Editing a minibinder against a DUF3301 domain-containing protein

The target was a DUF3301 domain-containing protein from Pseudomonadota: MDSSVVVLILVVVAATWWYNGRHASELAKQWGGHACTKANVQFLDQTVSLLSLRLRRDDDGRMRVYRQYRFEYSYAGADRHSAQLSMLGGRLLWISEIDSPSPRST

The starting binder was: QEPVELEADGDEITLDFPDGVPEGEAPVLIVAKIIDLLESGSPEDLEEARKYFSALIAFAEASEEDSLDDLFDQ

Modelled complex:
């Protein structure tokens, strides 16, 4: 098989993955952003990154893509803290608990 | 540390990105890994390249099904 044909196949498959996966990344940003808003912290949306992909068969027998993302947030703008979330297909499975800034208490 | 790691046990395929990767770069990293393994040319690296190639195809197909499901899940 010609090396050019192999590269072309890889590019086409990679482009298909990219095109079909964009929705998942946007959902991850939406979930991370909502969690940060509820915790009154600054979401750093440019920090959303993929940690893991897994193919799993669900109860219906369909193959679904499990995605685990890391994102970062800030209390004061100069600090950085990390959190994670996971999705199965387009559905959120879990998201890290984000502590709100501590209230002053005595 | 490898930018991508592949684990294939039975029917499950796992790709790990220990340092994290932007979503759009994940397939690019896998393609780059395949090319590096093919350039090595050793029998072990060629077998690993085959595993990455199979994973790339499997995830691309599964991602297409997820996109179609989102369209029809109203």
């Amino acid at each position: 098989m010609d090396s050019s044909v192999v590269v072309l196949i890889l590019v086409v498959v990679a482009a298909t993955w990219w095109y079909n996966g964009r929705h998942a990344s946007e959902l991850a940003k939406q979930w991370g952003g909502h969690a940060c808003t509820k915790a009154n912290v600054q979401f750093l949306d440019q920090t959303v990154s993929l940690l893991s992909l897994r193919l799993r068969r669900d109860d219906d027998g369909r193959m679904r893509v499990y995605r685990q993302y890391r994102f970062e947030y800030s209390y004061a703008g100069a600090d950085r803290h990390s959190a994670q979330l996971s999705m199965l297909g387009g559905r959120l499975l879990w998201i890290s608990e984000i502590d709100s800034p501590s209230p002053r208490s005595t | 540390q490898e930018p991508v790691e592949l684990e294939a046990d039975g029917d499950e395929i796992t790709l790990d990105f220990p340092d994290g990767v932007p979503e759009g770069e994940a397939p690019v990293l896998i393609v780059a890994k395949i090319i590096d393994l093919l350039e090595s040319g050793s029998p072990e690296d060629l077998e690993e390249a085959r595993k990455y190639f199979s994973a790339l195809i499997a995830f691309a197909e599964a991602s297409e099904e997820d996109s179609l499901d989102d369209l029809f899940d109203q």

All structures and outcomes here were computed, not measured, with each design judged at its predicted interface.

1. The first mutant, L56F/E64A, was compared with the starting binder as the reference. Binder Leu56 lay against target Val13 and Trp17, while Glu64 grazed target Asn20. The call was flat: predicted binding was about the same, and the reference stayed. Phe56 also reached target Leu10 and Ala14, but binder Ile34 lost contact with Leu10, perhaps offsetting that gain.

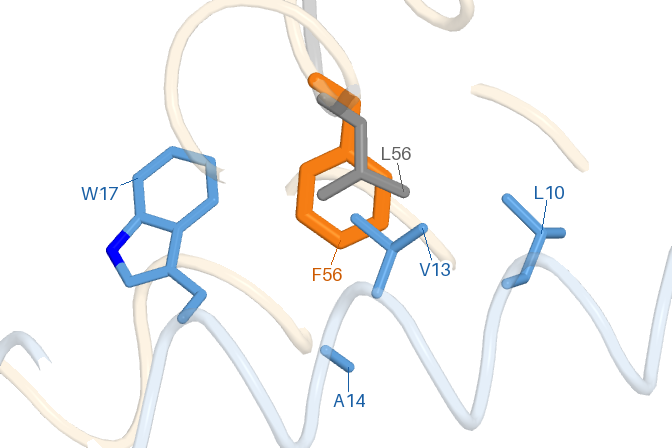
L56F is shown with target Leu10, Val13, Ala14 and Trp17, the old side chain in gray, the new in orange and the target in blue. Only one of the repeated predictions is pictured each time, with dashes for its possible hydrogen bonds; a bond that most other predictions lack is treated as absent in the text.

2. In D11S/I13D/I34L/E65A, binder Ile13 had paired its backbone with target Leu55 and leaned on its side chain. Asp11 skimmed target Met63, Ile34 touched target Leu10, and Glu65 had no lasting partner. Predicted affinity was flagged sharply down. The mutant could not be placed reliably; a charge beside hydrophobic Leu55 was one plausible cause.

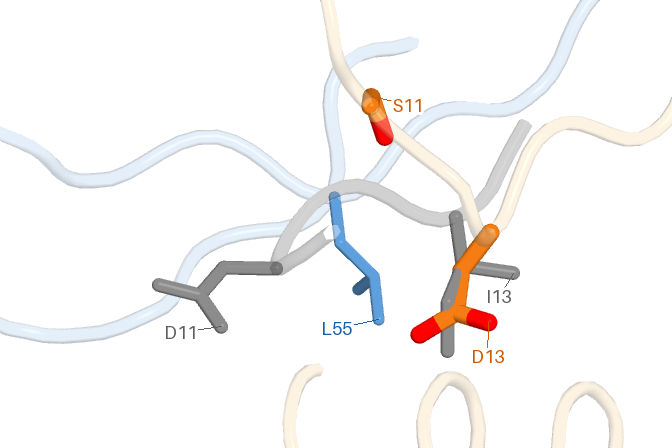
I13D and D11S are shown with target Leu55.

3. L15E/P18A changed binder Leu15, a strand residue resting on target Leu53, and Pro18, which brushed target Leu51. Relative to the reference, the modelled interaction was much weaker. Glu15 kept the backbone pairing with Leu53 but lost the side-chain contact, suggesting that pairing needed hydrophobic support.

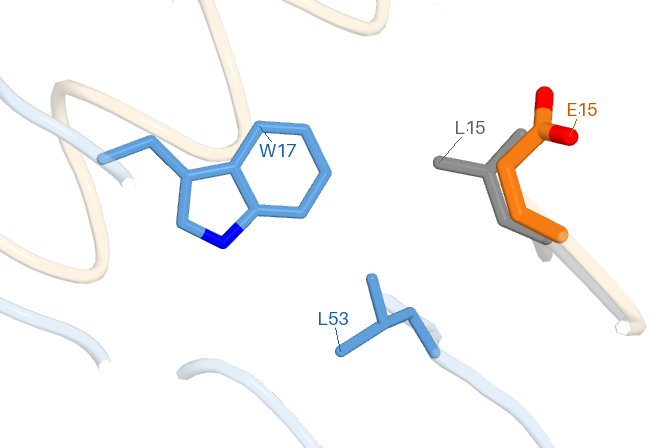
L15E is shown with target Trp17 and Leu53.

4. I13Y/L56F/D66E/L71E replaced binder Ile13, beside target Leu55, and Leu56, beside target Val13 and Trp17. Asp66 only grazed the target, and Leu71 had no stable contact. Predicted binding rose greatly, and this mutant became the reference. Tyr13 added a hydrogen bond to the backbone region around target Arg56, Phe56 covered more of the target helix, and the longer Glu66 formed a salt bridge with target Arg67. Broader coverage and charge pairing may both have helped, but no edit was isolated.

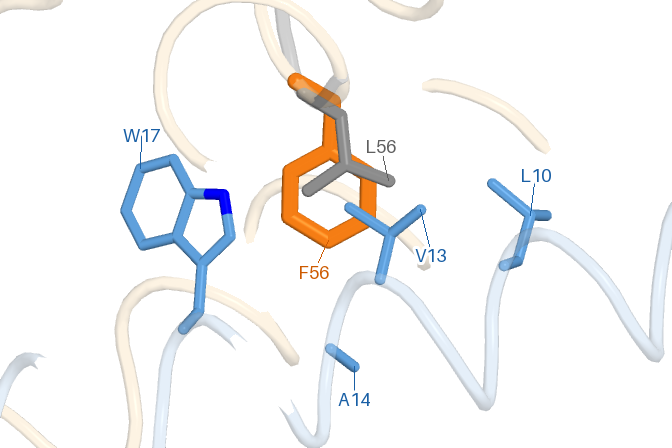
L56F is shown with target Leu10, Val13, Ala14 and Trp17.

5. D11N/T14E altered binder Asp11, salt-bridged to target Arg57, and Thr14, which touched target Arg54 and hydrogen-bonded to Arg56. The affinity prediction fell steeply. Glu14 made a salt bridge with Arg54, but the bonds to Arg56 and Arg57 disappeared, including those from binder Glu12 and Tyr13. The new charge pair apparently could not replace that network.

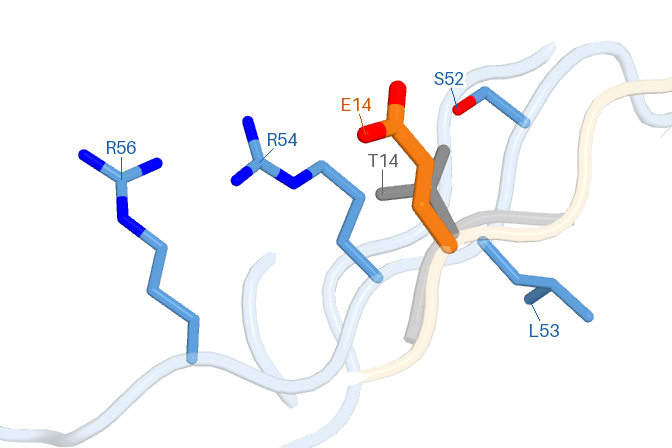
T14E is shown with target Ser52, Leu53, Arg54 and Arg56.

6. For D16K/P22D/A60P/F72L, the binder's original contacts were Asp16 with target Ser52, Pro22 faintly with Ser49, Ala60 with Thr16, and Phe72 with Gln30 and Trp31. The computed interaction was far weaker than the reference's. Lys16 lost the hydrogen bond to Ser52, and Leu72 made no lasting contact. Pro60, lacking a backbone hydrogen-bond donor, may also have strained the binder's second helix.

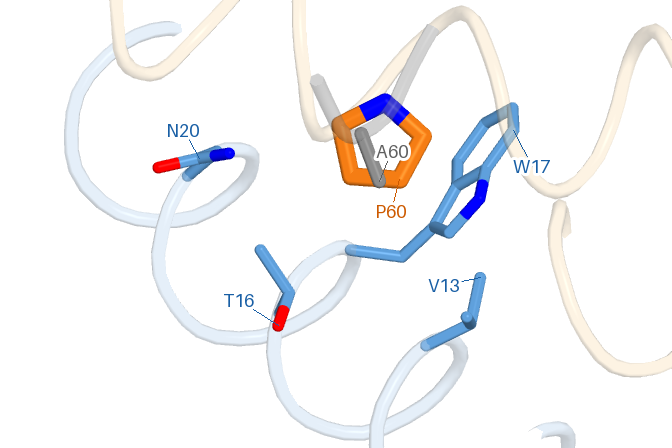
A60P is shown with target Val13, Thr16, Trp17 and Asn20.

7. Y13V/F56Y exchanged binder Tyr13, at target Leu55 and Arg56, and Phe56, which spanned target Leu10 to Trp17. Binding was predicted to drop heavily. Val13 kept only its backbone pairing, and neighboring bonds to target Arg56 and Arg57 vanished. Tyr56 hydrogen-bonded to the target helix backbone but left Trp17. Lost hydrophobic contact at either position could have been responsible.

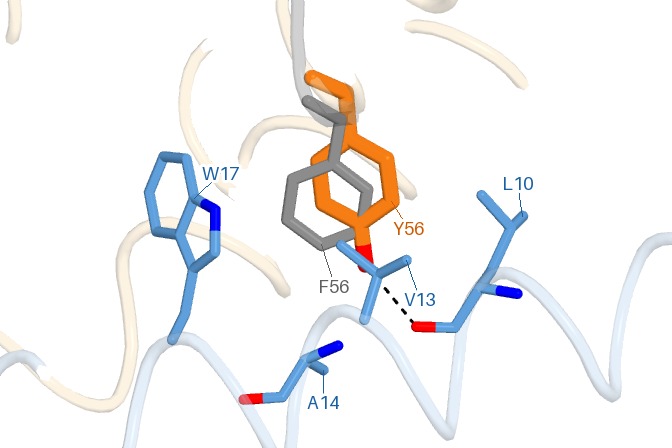
F56Y is shown with target Leu10, Val13, Ala14 and Trp17.

8. In F59L/A60G/S63M/E66D, binder Phe59 had bridged target Trp17, Leu53, Arg54, Leu55 and Val65. Ala60 touched target Thr16, Ser63 touched Asn20, and Glu66 paired with Arg67. Predicted affinity registered as flat, so the reference stayed. The smaller residues at 59, 60 and 66 gave up contacts, while Met63 reached target Trp17 and Leu53, possibly compensating.

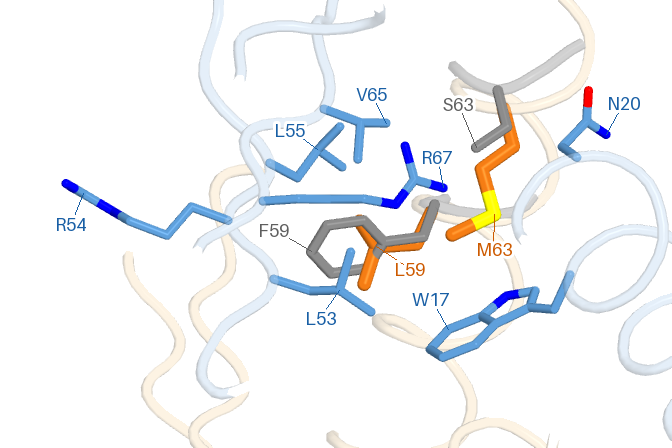
F59L and S63M are shown with target Trp17, Asn20, Leu53, Arg54, Leu55, Val65 and Arg67.

9. E12D/Y13D/L15Y/V21L changed binder residues along the target's strand: Glu12 at Arg56 and Arg57, Tyr13 at Leu55, Leu15 at Leu53 and Trp17, and Val21 at Leu50. Against the reference, modelled binding was much weaker. No dependable arrangement emerged, as in the earlier mutant carrying Asp13, although the other edits could also have contributed.

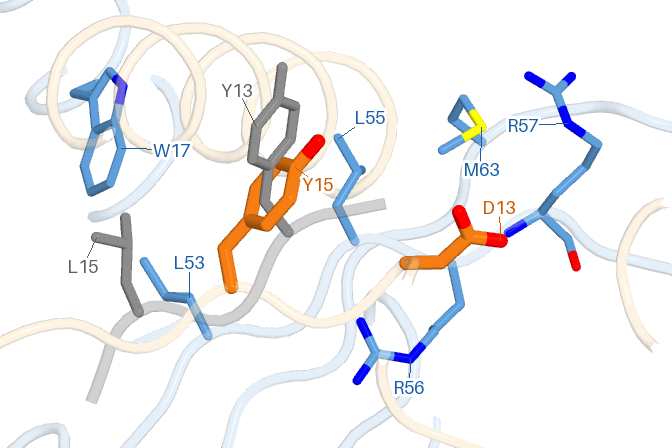
Y13D and L15Y are laid onto the earlier design's pose, with target Trp17, Leu53, Leu55, Arg56, Arg57 and Met63.

10. E23P/S63M replaced binder Glu23, which touched target Gly21 and Ser25 and hydrogen-bonded to Tyr69, and Ser63, beside target Asn20. The prediction was that binding went up, making this the new reference. Pro23 kept only Ser25, while Met63 added target Trp17. Proline may have steadied the start of the binder's first helix, and methionine offered more nonpolar surface, but their shares could not be separated.

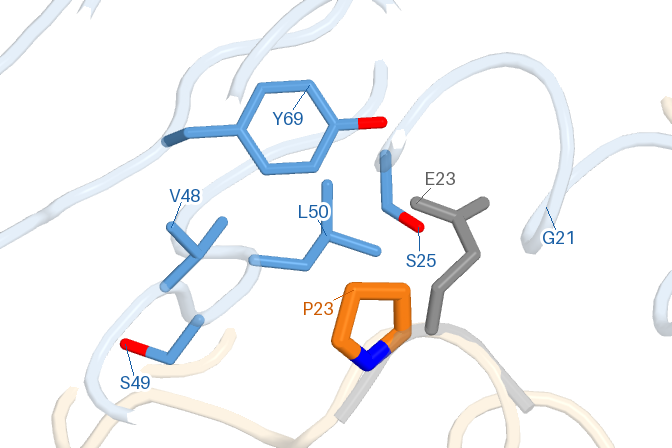
E23P is shown with target Gly21, Ser25, Val48, Ser49, Leu50 and Tyr69.

11. E61I/D70E involved binder Glu61 and Asp70, neither in steady contact with the target. Computed affinity was essentially level, and the reference was kept. The replacements found no partners either, which probably explained the tolerance.

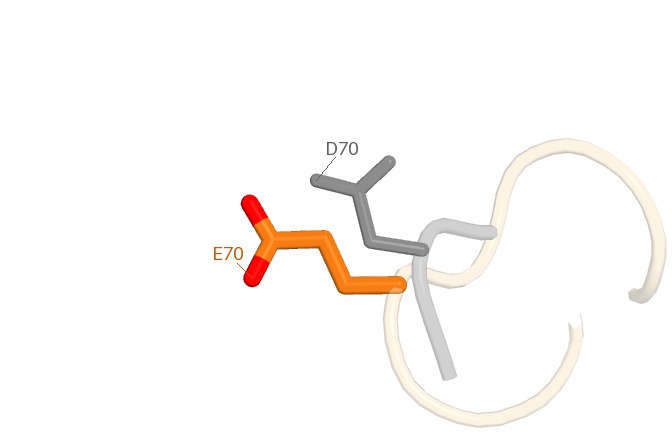
D70E is shown, with no target residue near enough to draw.

12. In E12T/F17L/S67E/F72V, binder Glu12 had engaged target Arg56 and Arg57, and Phe17 had covered target Leu50, Leu51 and Leu53. Ser67 brushed target Asn20, and Phe72 now lay against target His23, Ala24, Gly89 and Gly90. The predicted interaction weakened greatly. Thr12 only skimmed the strand, Leu17 missed Leu53, and Val72 lost its site, so the shorter side chains probably fell short in several places.

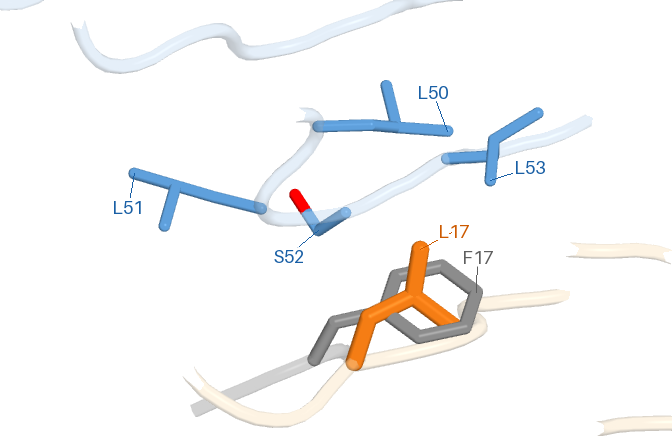
F17L is shown with target Leu50, Leu51, Ser52 and Leu53.

13. Y13I/P23E/F56L/E66D restored starting residues in place of binder Tyr13 (at target Leu55 and Arg56), Pro23 (at Ser25), Phe56 (at Val13, Ala14 and Trp17) and Glu66 (at Arg67 and Gly89). Modelled binding came out far lower. Ile13 lost Arg56, Leu56 retained only Trp17, Asp66 lost the salt bridge, and Glu23 sat near the like charge of target Glu26. The reverted residues evidently mattered as a group.

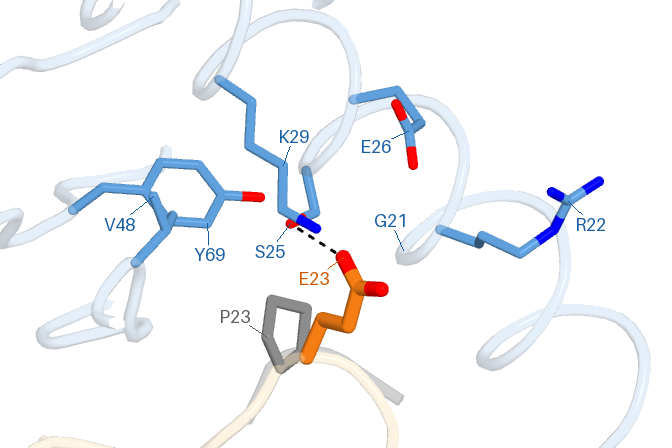
P23E is shown with target Gly21, Arg22, Ser25, Glu26, Lys29, Val48 and Tyr69.

14. E12R/Y13F/A60I/D73S changed binder Glu12 and Tyr13, both at target Arg56, along with Ala60 at target Thr16 and Asp73, marginally at target His23. The affinity forecast was down. Ile60 gained target Val13 and Trp17, but Arg12 and Phe13 both lost Arg56. A positive charge beside the target's arginines was a likely liability.

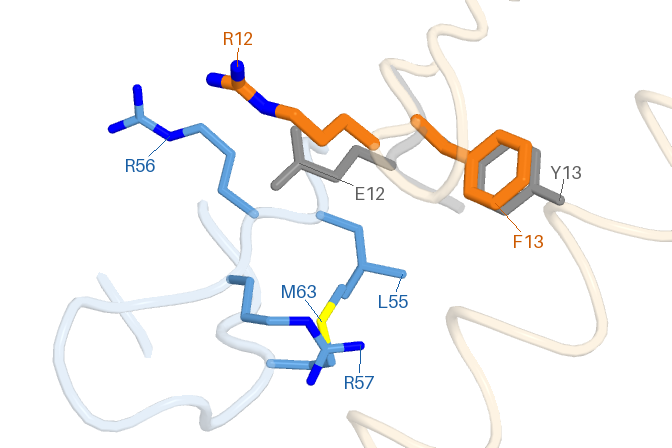
Y13F and E12R are shown with target Leu55, Arg56, Arg57 and Met63.

15. L15Q/E64D replaced binder Leu15, which touched target Trp17 and bonded along Ser52 and Leu53, and Glu64, against target Thr16. Compared with the reference, predicted binding was much weaker. Gln15 kept only the Leu53 backbone pairing, and Asp64 drew back from Thr16. As with Glu15, a polar side chain seemed ill suited to this hydrophobic spot.

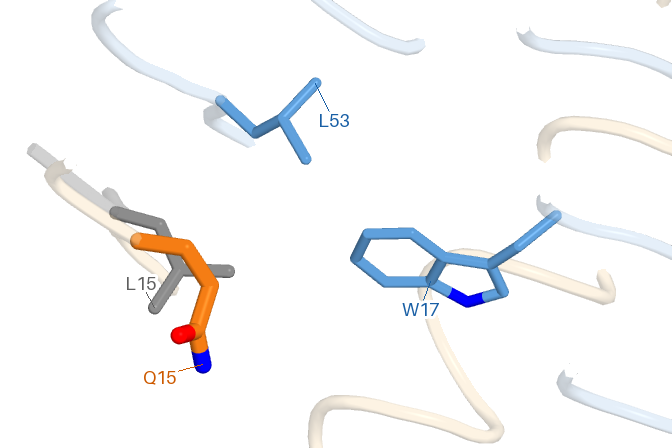
L15Q is shown with target Trp17 and Leu53.

16. L15E/F56W/M63L/E71W altered binder Leu15, Phe56 and Met63, all touching target Trp17, and Glu71, by then salt-bridged to target Arg64. The computed verdict was a large drop. The binder had no trustworthy placement, so contacts could not explain it, though Glu15 had appeared in a large loss before.

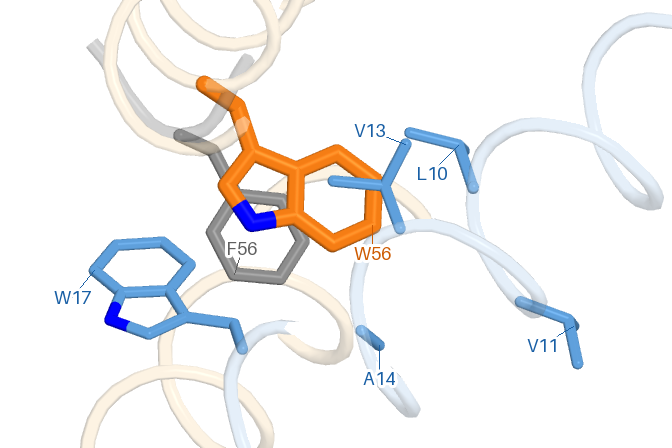
F56W is shown with target Leu10, Val11, Val13, Ala14 and Trp17.

17. F56W/E65Q changed binder Phe56, on target Val13, Ala14 and Trp17, and Glu65, which grazed target Arg62. Predicted affinity held about steady, leaving the reference in place. Trp56 added target Leu10, while binder Leu15 and Ala26 lost target Trp17. Tryptophan thus seemed tolerated, pointing to the other edits in the previous mutant's decline.

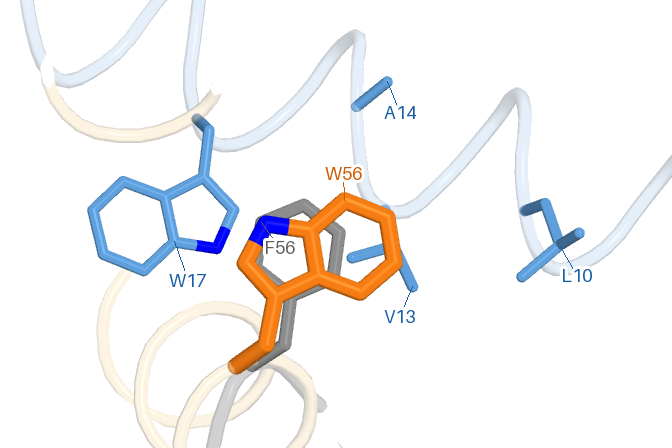
F56W is shown with target Leu10, Val13, Ala14 and Trp17.

18. F17L/P23I replaced binder Phe17, across target Leu50, Leu51 and Leu53, and Pro23, at target Ser25. The modelled interaction was weaker than the reference's. Ile23 added target Val48, but Leu17 again missed Leu53, and nearby hydrogen bonds to target Ser52 and Arg70 disappeared. The aromatic ring may have helped seat the strand, though losing the proline could also have counted.

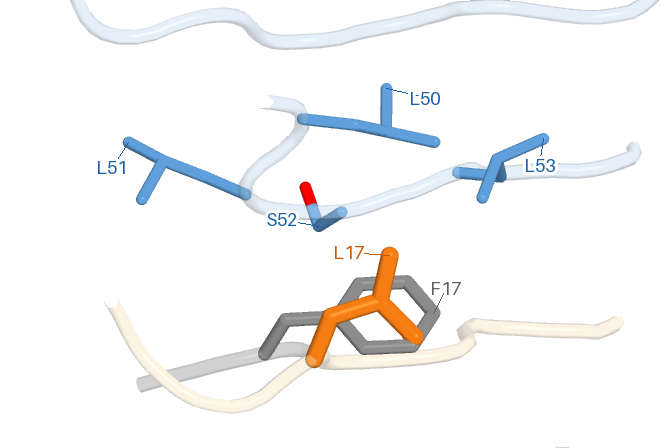
F17L is shown with target Leu50, Leu51, Ser52 and Leu53.

The best design overall was mutant 10, which carried I13Y/E23P/L56F/S63M/D66E/L71E and was predicted to bind far better than the start: QEPVELEADGDEYTLDFPDGVPPGEAPVLIVAKIIDLLESGSPEDLEEARKYFSAFIAFAEAMEEESLDDEFDQ

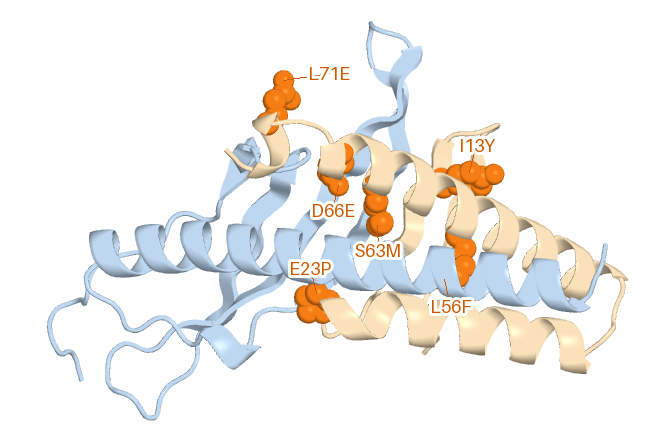
The final complex is shown with the target in pale blue, the binder in pale orange and side chains that differ from the start as orange spheres.

The predictions favored a binder strand paired with target Leu51, Leu53 and Leu55 and backed by large hydrophobic side chains: Tyr13, Leu15 and Phe17. At its end, binder Asp11, Glu12 and Thr14 supplied acidic and hydrogen-bonding partners for target Arg56 and Arg57. Around target Trp17, they favored nonpolar bulk, with Phe or Trp at binder position 56, supported by Phe59 and Met63. The best design also had Pro23 opening its first helix, Phe72 beside target His23, and Glu66, Asp69 and Glu71 facing target arginines.

The changes to avoid, inferred from combined edits, were Asp or Val at binder position 13, polar residues at 15, Leu at 17, and disruption of the bonds to target Arg56 and Arg57. Added contacts alone did not ensure better predicted binding.